# Design review: a minibinder for a HypC/HybG/HupF family chaperone

This site posed the problem of covering a largely nonpolar surface, spread over helices, strands and loops, while accommodating the polar and acidic groups among its hydrophobic side chains. The target was a HypC/HybG/HupF family hydrogenase formation chaperone from Pseudomonadota, and the binder was a 63-residue miniprotein.

Target sequence: MCIGIPMQLVEPRGEMAVCQGMGRTALVDLMLVGEQPVGSWLLVFLDTAREVLTAEHARQINDALLAVNLAMQGETQLDDLFADLVNREPQLPAFLR

Starting binder: MSEERYYEAIAGFIDLLKQVLGPELAREFERRMEEAEREGLWSDPREQLRRAIEIAVDILRRA

A model of the two together, with the target as the first chain:
């Protein structure tokens, strides 16, 4: 199973960099995006940075991943994720706010 | 107005799911979303969001 996750660049290592995100640390290949400053957010897929993200875009992707991860664990049923939507007037679920 | 904002947020979330999936799985996701749409997904934006997450989870469990 391979998905794109946002990771933040912590330490450059030549054409690669040590990055952190989603509770992981990984050595990430920067070939596709080039060198980036420390603190840059990267969309990492198969330990390769595919895109540079703004901090806001990284946060939005992290929120989406949280919703998917909760659904995949089976401990949170889809009804729980959409509790805001099932009740009364339309409003955004917490993970979209 | 609030319904339009609500719909835009759901569309934005679906785009984020495609970014998470990557290009190959995003194509499968799109195909399955179209199938769900023909089954009546468009009748309720809440159902659209539920179906999108169900499809994404199924794809990720199989990949």
């Amino acid at each position: 199973m391979c998905i794109g996750i946002p990771m933040q660049l912590v330490e450059p290592r030549g054409e690669m960099a040590v990055c952190q995100g989603m509770g992981r640390t990984a050595l990430v290949d920067l070939m596709l995006v080039g060198e980036q400053p420390v603190g840059s957010w990267l969309l990492v897929f198969l330990d390769t940075a595919r895109e540079v993200l703004t901090a806001e875009h990284a946060r939005q992707i992290n929120d989406a991943l949280l919703a998917v991860n909760l659904a995949m664990q089976g401990e949170t049923q889809l009804d729980d994720l959409f509790a805001d939507l099932v009740n009364r007037e339309p409003q955004l679920p917490a993970f979209l706010r | 107005m609030s319904e339009e904002r609500y719909y835009e947020a759901i569309a934005g979330f679906i785009d984020l799911l495609k970014q998470v999936l990557g290009p190959e799985l995003a194509r499968e996701f799109e195909r399955r979303m179209e199938e769900a749409e023909r089954e009546g997904l468009w009748s309720d934006p809440r159902e659209q969001l539920r179906r999108a997450i169900e499809i994404a989870v199924d794809i990720l469990r199989r990949a």

All structures and outcomes here were computed predictions, and none was measured. Each variant was made from the best design so far, the incumbent, and compared with it. The starting binder could not be placed reliably on the target.

## V to L at position 20

In this binder, V to L at position 20 reduced predicted binding. The substitution added a carbon and moved the branch point of a side chain in helix 1. Neither sequence had a dependable placement, so contacts could not explain the loss, and the starting binder was kept.

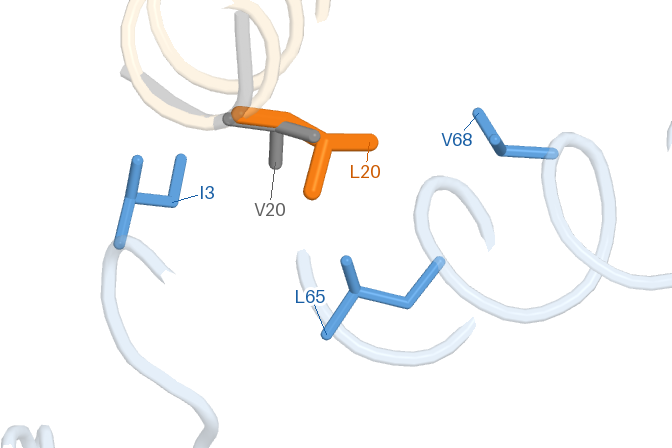
V to L at position 20, with the old binder overlaid on the new pose, the old side chain gray, the new one orange and target I3, L65 and V68 blue. Throughout, dashed lines are the polar contacts of just the one model drawn; the description keeps to bonds found in a majority of the models.

## F to L at position 13, G to S at 22, E to Q at 54

The sequence containing these substitutions was predicted to bind more loosely. It lost an aromatic ring in helix 1, a flexible loop glycine and a negative charge in helix 3. With the binding mode still unresolved, the cause remained unknown, and the incumbent stayed.

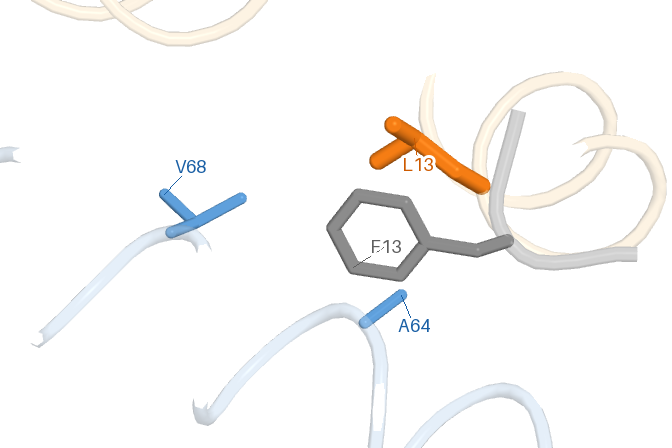
F to L at position 13 near target A64 and V68, with the old binder overlaid on the new pose.

## F to M at position 13

When F to M at position 13 was introduced, the predicted verdict was impairment, so F13 was retained. This single change suggested that a rigid ring served better than a flexible thioether, although no trustworthy contacts showed why.

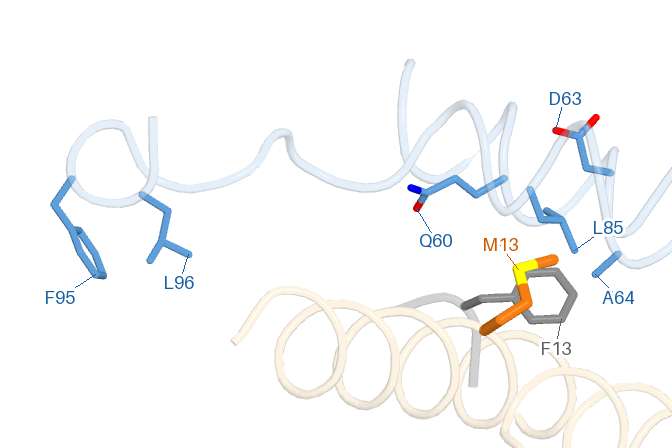
F to M at position 13 near target Q60, A64, L85 and F95.

## R to M at position 46, R to E at 50, L to R at 60

The predicted binding verdict for these substitutions was a worsening. Along helix 3, they removed one positive charge, reversed another and put a new one in place of a leucine. No reliable complex emerged to explain the result, and the variant was dropped.

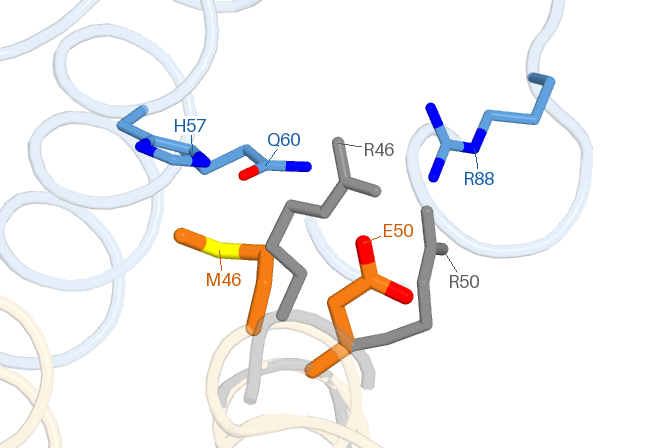
R to M at position 46 and R to E at 50 near target H57, Q60 and R88, with the old binder overlaid on the new pose.

## M to P at position 1, V to I at 20

In this binder, the pair boosted predicted binding, and both were carried forward. A well-defined complex appeared. Binder I20 nestled against target I3, I61, A64 and L65, and its backbone hydrogen-bonded to that of target G4. Binder P1, in the terminal loop, only grazed target P90.

Isoleucine keeps valine's branch near the backbone and adds a carbon, which plausibly filled this aliphatic patch better. That would also fit the earlier decline with leucine, which branches farther out. The contacts pointed to I20, but its effect was not separated from that of P1.

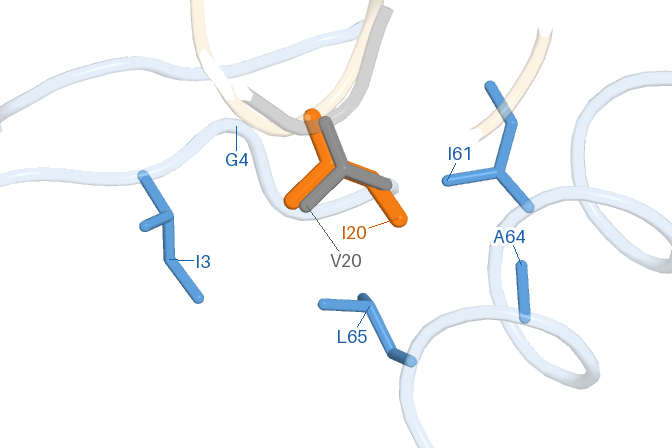
V to I at position 20 near target I3, G4, I61, A64 and L65.

## Y to W at position 6, A to S at 9, L to F at 17

The sequence containing these helix 1 substitutions was expected to bind more loosely and was not kept. Binder Y6 and A9 had rested against target L92, while binder L17 had brushed target V68. The variant had no settled placement. Added bulk at 6 or 17, or a hydroxyl at 9, might have disturbed that nonpolar packing.

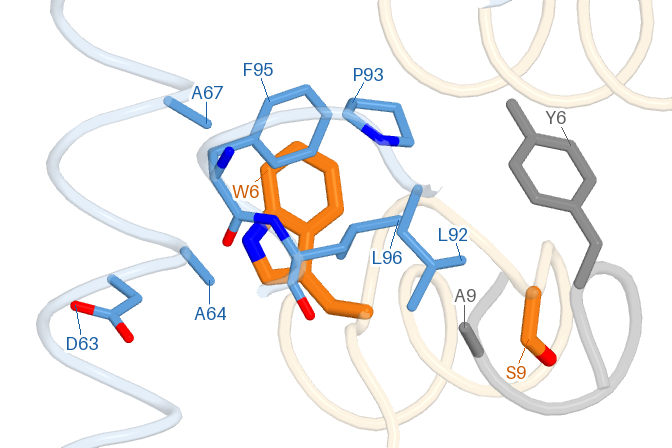
Y to W at position 6 and A to S at 9 near target L92, P93 and F95, with the variant overlaid on the earlier pose.

## G to Y at position 22, P to Y at 23, L to N at 49

With these substitutions introduced, the predicted verdict was severe impairment, and the incumbent stood. Binder G22 and P23, at the entry to helix 2, had lightly touched target F45 and R50, respectively, and binder L49 had leaned on target F82. Afterwards the binding mode was uncertain. An amide would suit that aromatic partner poorly, but replacing glycine and proline could also have disrupted the turn.

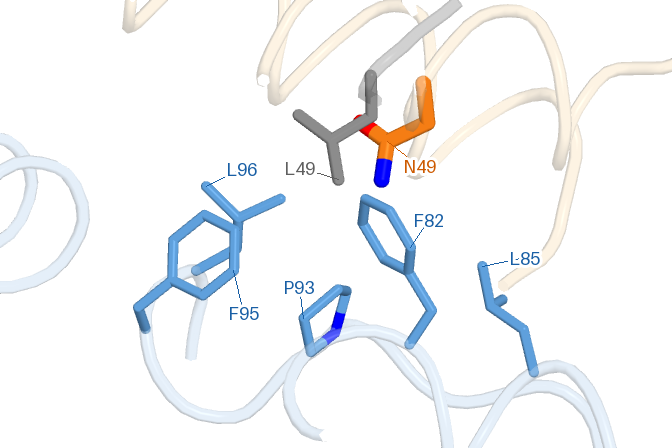
L to N at position 49 near target F82 and L85, with the variant overlaid on the earlier pose.

## I to L at position 20, E to D at 24

The computed binding verdict for this pair was a decline, and neither was retained. Binder E24 in helix 2 had made no persistent target contact, whereas I20 had occupied the patch around target I3 and I61. The variant could not be positioned reliably. Leucine's different branching was the likelier cause, though aspartate also favors helices less than glutamate does.

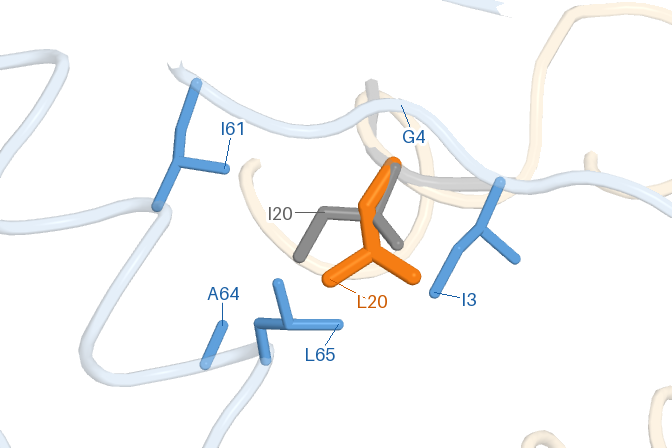
I to L at position 20 near target I3, G4, I61, A64 and L65.

## Y to Q at position 6

In this binder, Y to Q at position 6 greatly boosted predicted binding and gave a new incumbent. Y6 had lain against target L92, but Q6 met target V86. Binder P1 and A9 also gained contact with that valine, and binder I10 with target F82. Meanwhile, binder R50 lost its salt bridge to target D79 and its packing against target F82.

Removing the bulky ring apparently let the start of helix 1 seat differently, with packing gains that outweighed those losses. The earlier result with tryptophan here was consistent with this reading.

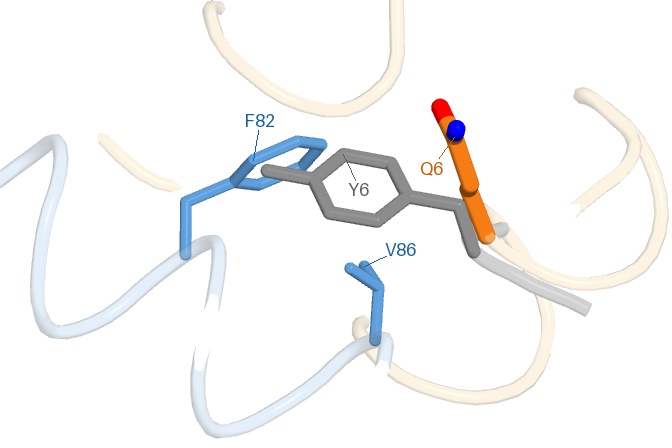
Y to Q at position 6 near target F82 and V86, with the old binder overlaid on the new pose.

## P to L at position 1, L to I at 17, R to T at 46

The sequence containing these substitutions was modelled as binding far more loosely and was discarded. Position 1 traded packing against target V86 for a glancing contact with target E89, and position 17 lost its light touch on target V68. Binder R46 had lain along target L78 and F82 and formed a salt bridge with target D79, whereas T46 merely skimmed target V86.

Binder R50 and I53 gained contact with target F82, but binder A9, I10 and F13 lost target V86, F82 and L81, respectively. Threonine lacks arginine's reach and charge, a plausible cause that was not tested alone.

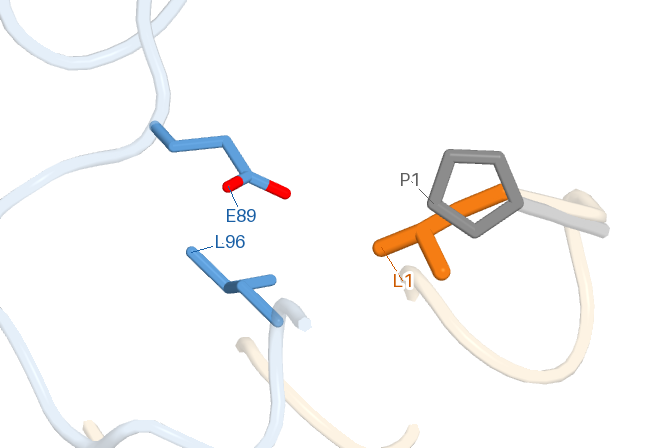
P to L at position 1 near target E89 and L96, with the old binder overlaid on the new pose.

## F to Y at position 13

When F to Y at position 13 was introduced, the predicted verdict was a large impairment, so F13 stayed. Tyrosine kept the ring's contacts with target A64, L81 and L85 and added a hydrogen bond to the backbone of A64, but binder L16 lost contact with target I61. The new bond probably did not repay the cost of taking a hydroxyl out of water and fitting it among nonpolar neighbors.

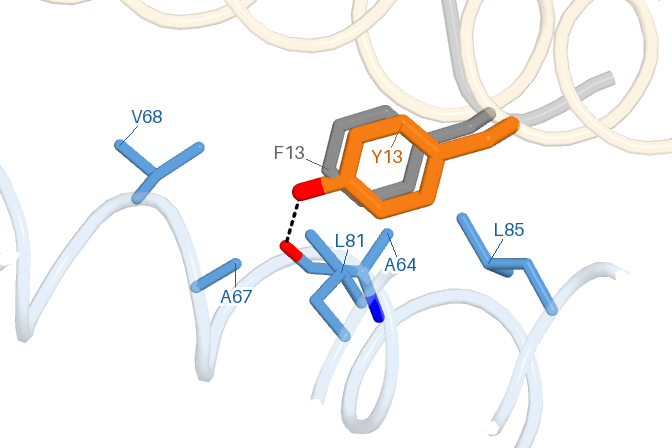
F to Y at position 13 near target A64, A67, V68, L81 and L85.

## P to M at position 1, A to Y at 9, I to L at 20

The predicted binding verdict for this combination was a sharp worsening, leaving the incumbent in place. Binder P1 and A9 had shared target V86, and binder I20 had filled the target's aliphatic patch. No dependable complex remained. Tyrosine may have crowded a space suited to alanine, and leucine at 20 again accompanied a loss, but the effects could not be separated.

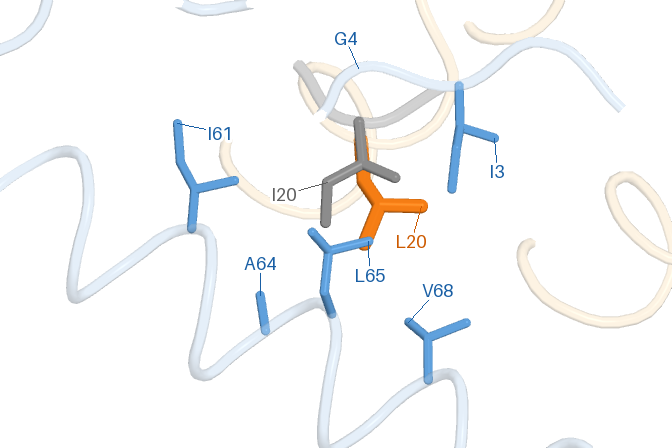
I to L at position 20 near target I3, I61, A64 and L65, with the variant overlaid on the earlier pose.

## Q to Y at position 6, Q to I at 19, I to L at 20

In this binder, these substitutions greatly reduced predicted binding, and the variant was dropped. Binder Q6 had contacted target V86, binder Q19 had hydrogen-bonded to target H57, and binder I20 had sat against target I3 and I61. The new sequence had no clear binding mode. Restoring the less favorable tyrosine, together with leucine at 20, could have explained the loss, so little was learned about position 19.

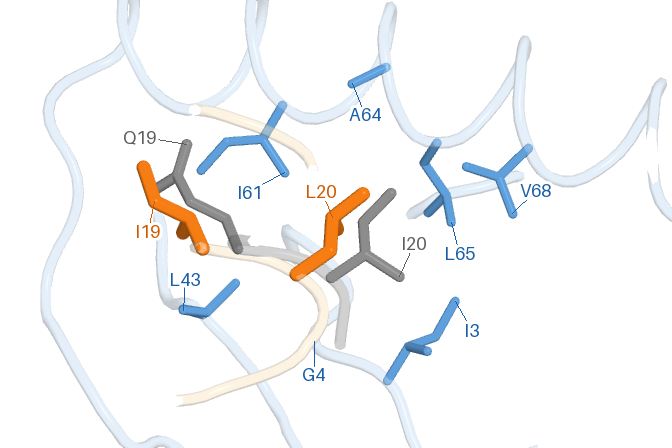
I to L at position 20 and Q to I at 19 near target I3, L43, I61 and L65.

## Q to L at position 19, L to R at 49

The sequence containing this pair was predicted to bind much more loosely, and the incumbent held. Position 19 exchanged its hydrogen bond to target H57 for packing against target L43. Binder L49 had sat among target L78, L81, F82 and L85, but R49 found no lasting partner. The binder shifted, and its P1, Q6 and A9 all left target V86. The hydrophobic cluster probably could not accommodate a charge, although L19 may have contributed.

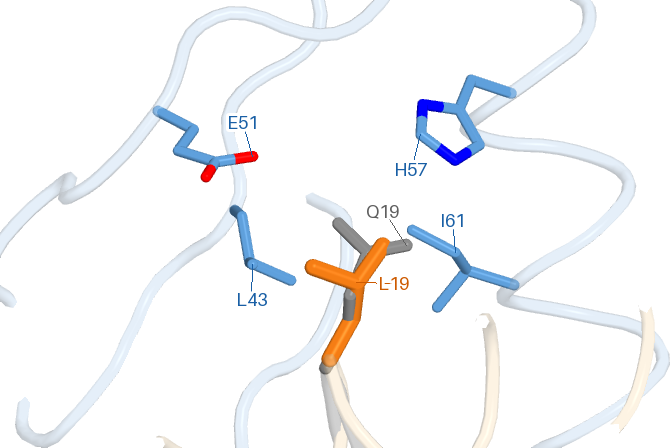
Q to L at position 19 near target L43, E51, H57 and I61.

## R to K at position 5, I to Y at 20

With these helix 1 substitutions introduced, the predicted verdict was severe impairment, and neither was kept. Binder R5 had made no lasting target contact, and lysine preserved its charge. Binder I20 had fitted against target I3, I61, A64 and L65, with a backbone hydrogen bond to target G4. The variant's placement was unresolved. Tyrosine's large ring and hydroxyl probably suited that aliphatic patch poorly, although the substitution was not tested alone.

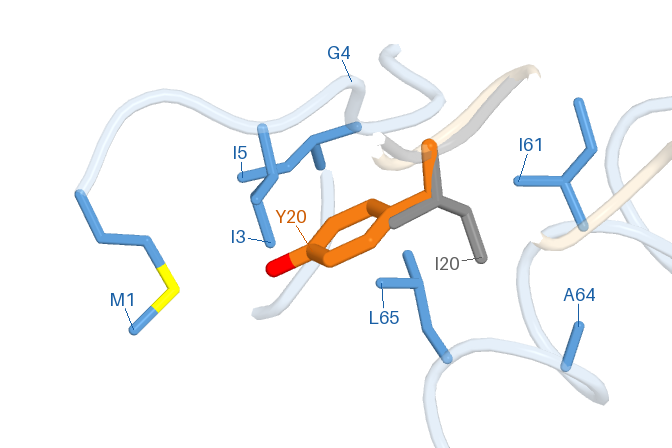
I to Y at position 20 near target I3, G4, I61, A64 and L65, with the variant overlaid on the earlier pose.

## D to L at position 15, Q to I at 19, I to L at 53

The predicted binding verdict for these substitutions was improvement, and all were kept. Binder D15 had lacked a stable target contact, whereas L15 reached target L92. Position 19 gave up the hydrogen bond to target H57 and settled against target L43 and L96. Binder L53, like I53, only grazed target A71, T76, L78 and L81, and binder F13 lost contact with target L81. A wider nonpolar face on helix 1 was the likely benefit, though no substitution was isolated.

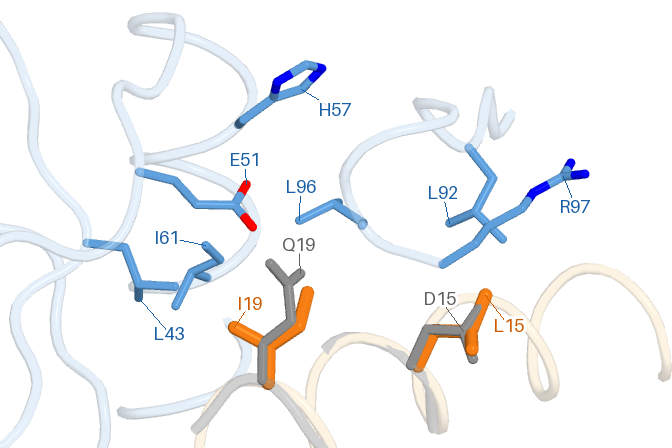
Q to I at position 19 and D to L at 15 near target L43, H57, L92 and L96.

## The resulting design and what the target favored

This last variant was the best overall, with far better predicted binding than the start. It carried P1, Q6, L15, I19, I20 and L53.

Final binder: PSEERQYEAIAGFILLLKIILGPELAREFERRMEEAEREGLWSDPREQLRRALEIAVDILRRA

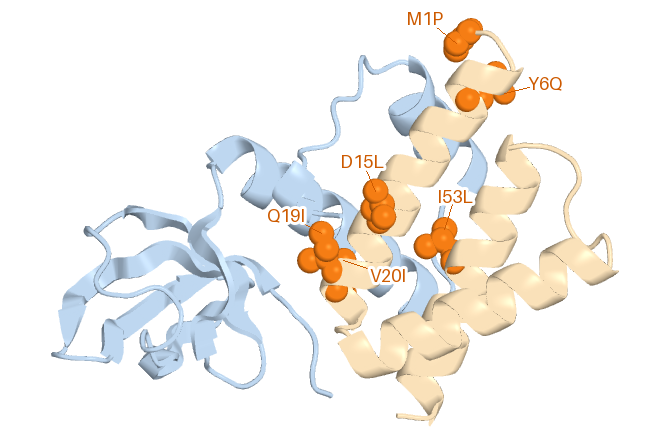
The whole final complex, with the target pale blue, the binder pale orange and side chains that differ from the start as orange spheres.

The predictions favored a closely fitted hydrophobic face on binder helices 1 and 3. On helix 1, this meant isoleucine at 20 against target I3, I61, A64 and L65, and phenylalanine at 13 against target A64, A67 and L85. Glutamine at 6, with binder P1 and A9, covered target V86. Aliphatic residues at 10 and 16 added packing, and those at 15 and 19 extended it to target L92, L43 and L96.

On helix 3, the favored design had leucine at 49 in the cluster around target F82, and arginine at 46 both packing and pairing with target D79. Binder V57, L60 and R61 gathered around target M72.

The clearest things to avoid, each tested alone, were tyrosine at 6, tyrosine or methionine at 13, and leucine in place of valine at 20. On the weaker evidence of combined substitutions, the predictions also disfavored replacing I20 with leucine or tyrosine, shortening R46 to threonine, and putting a polar or charged side chain at 49.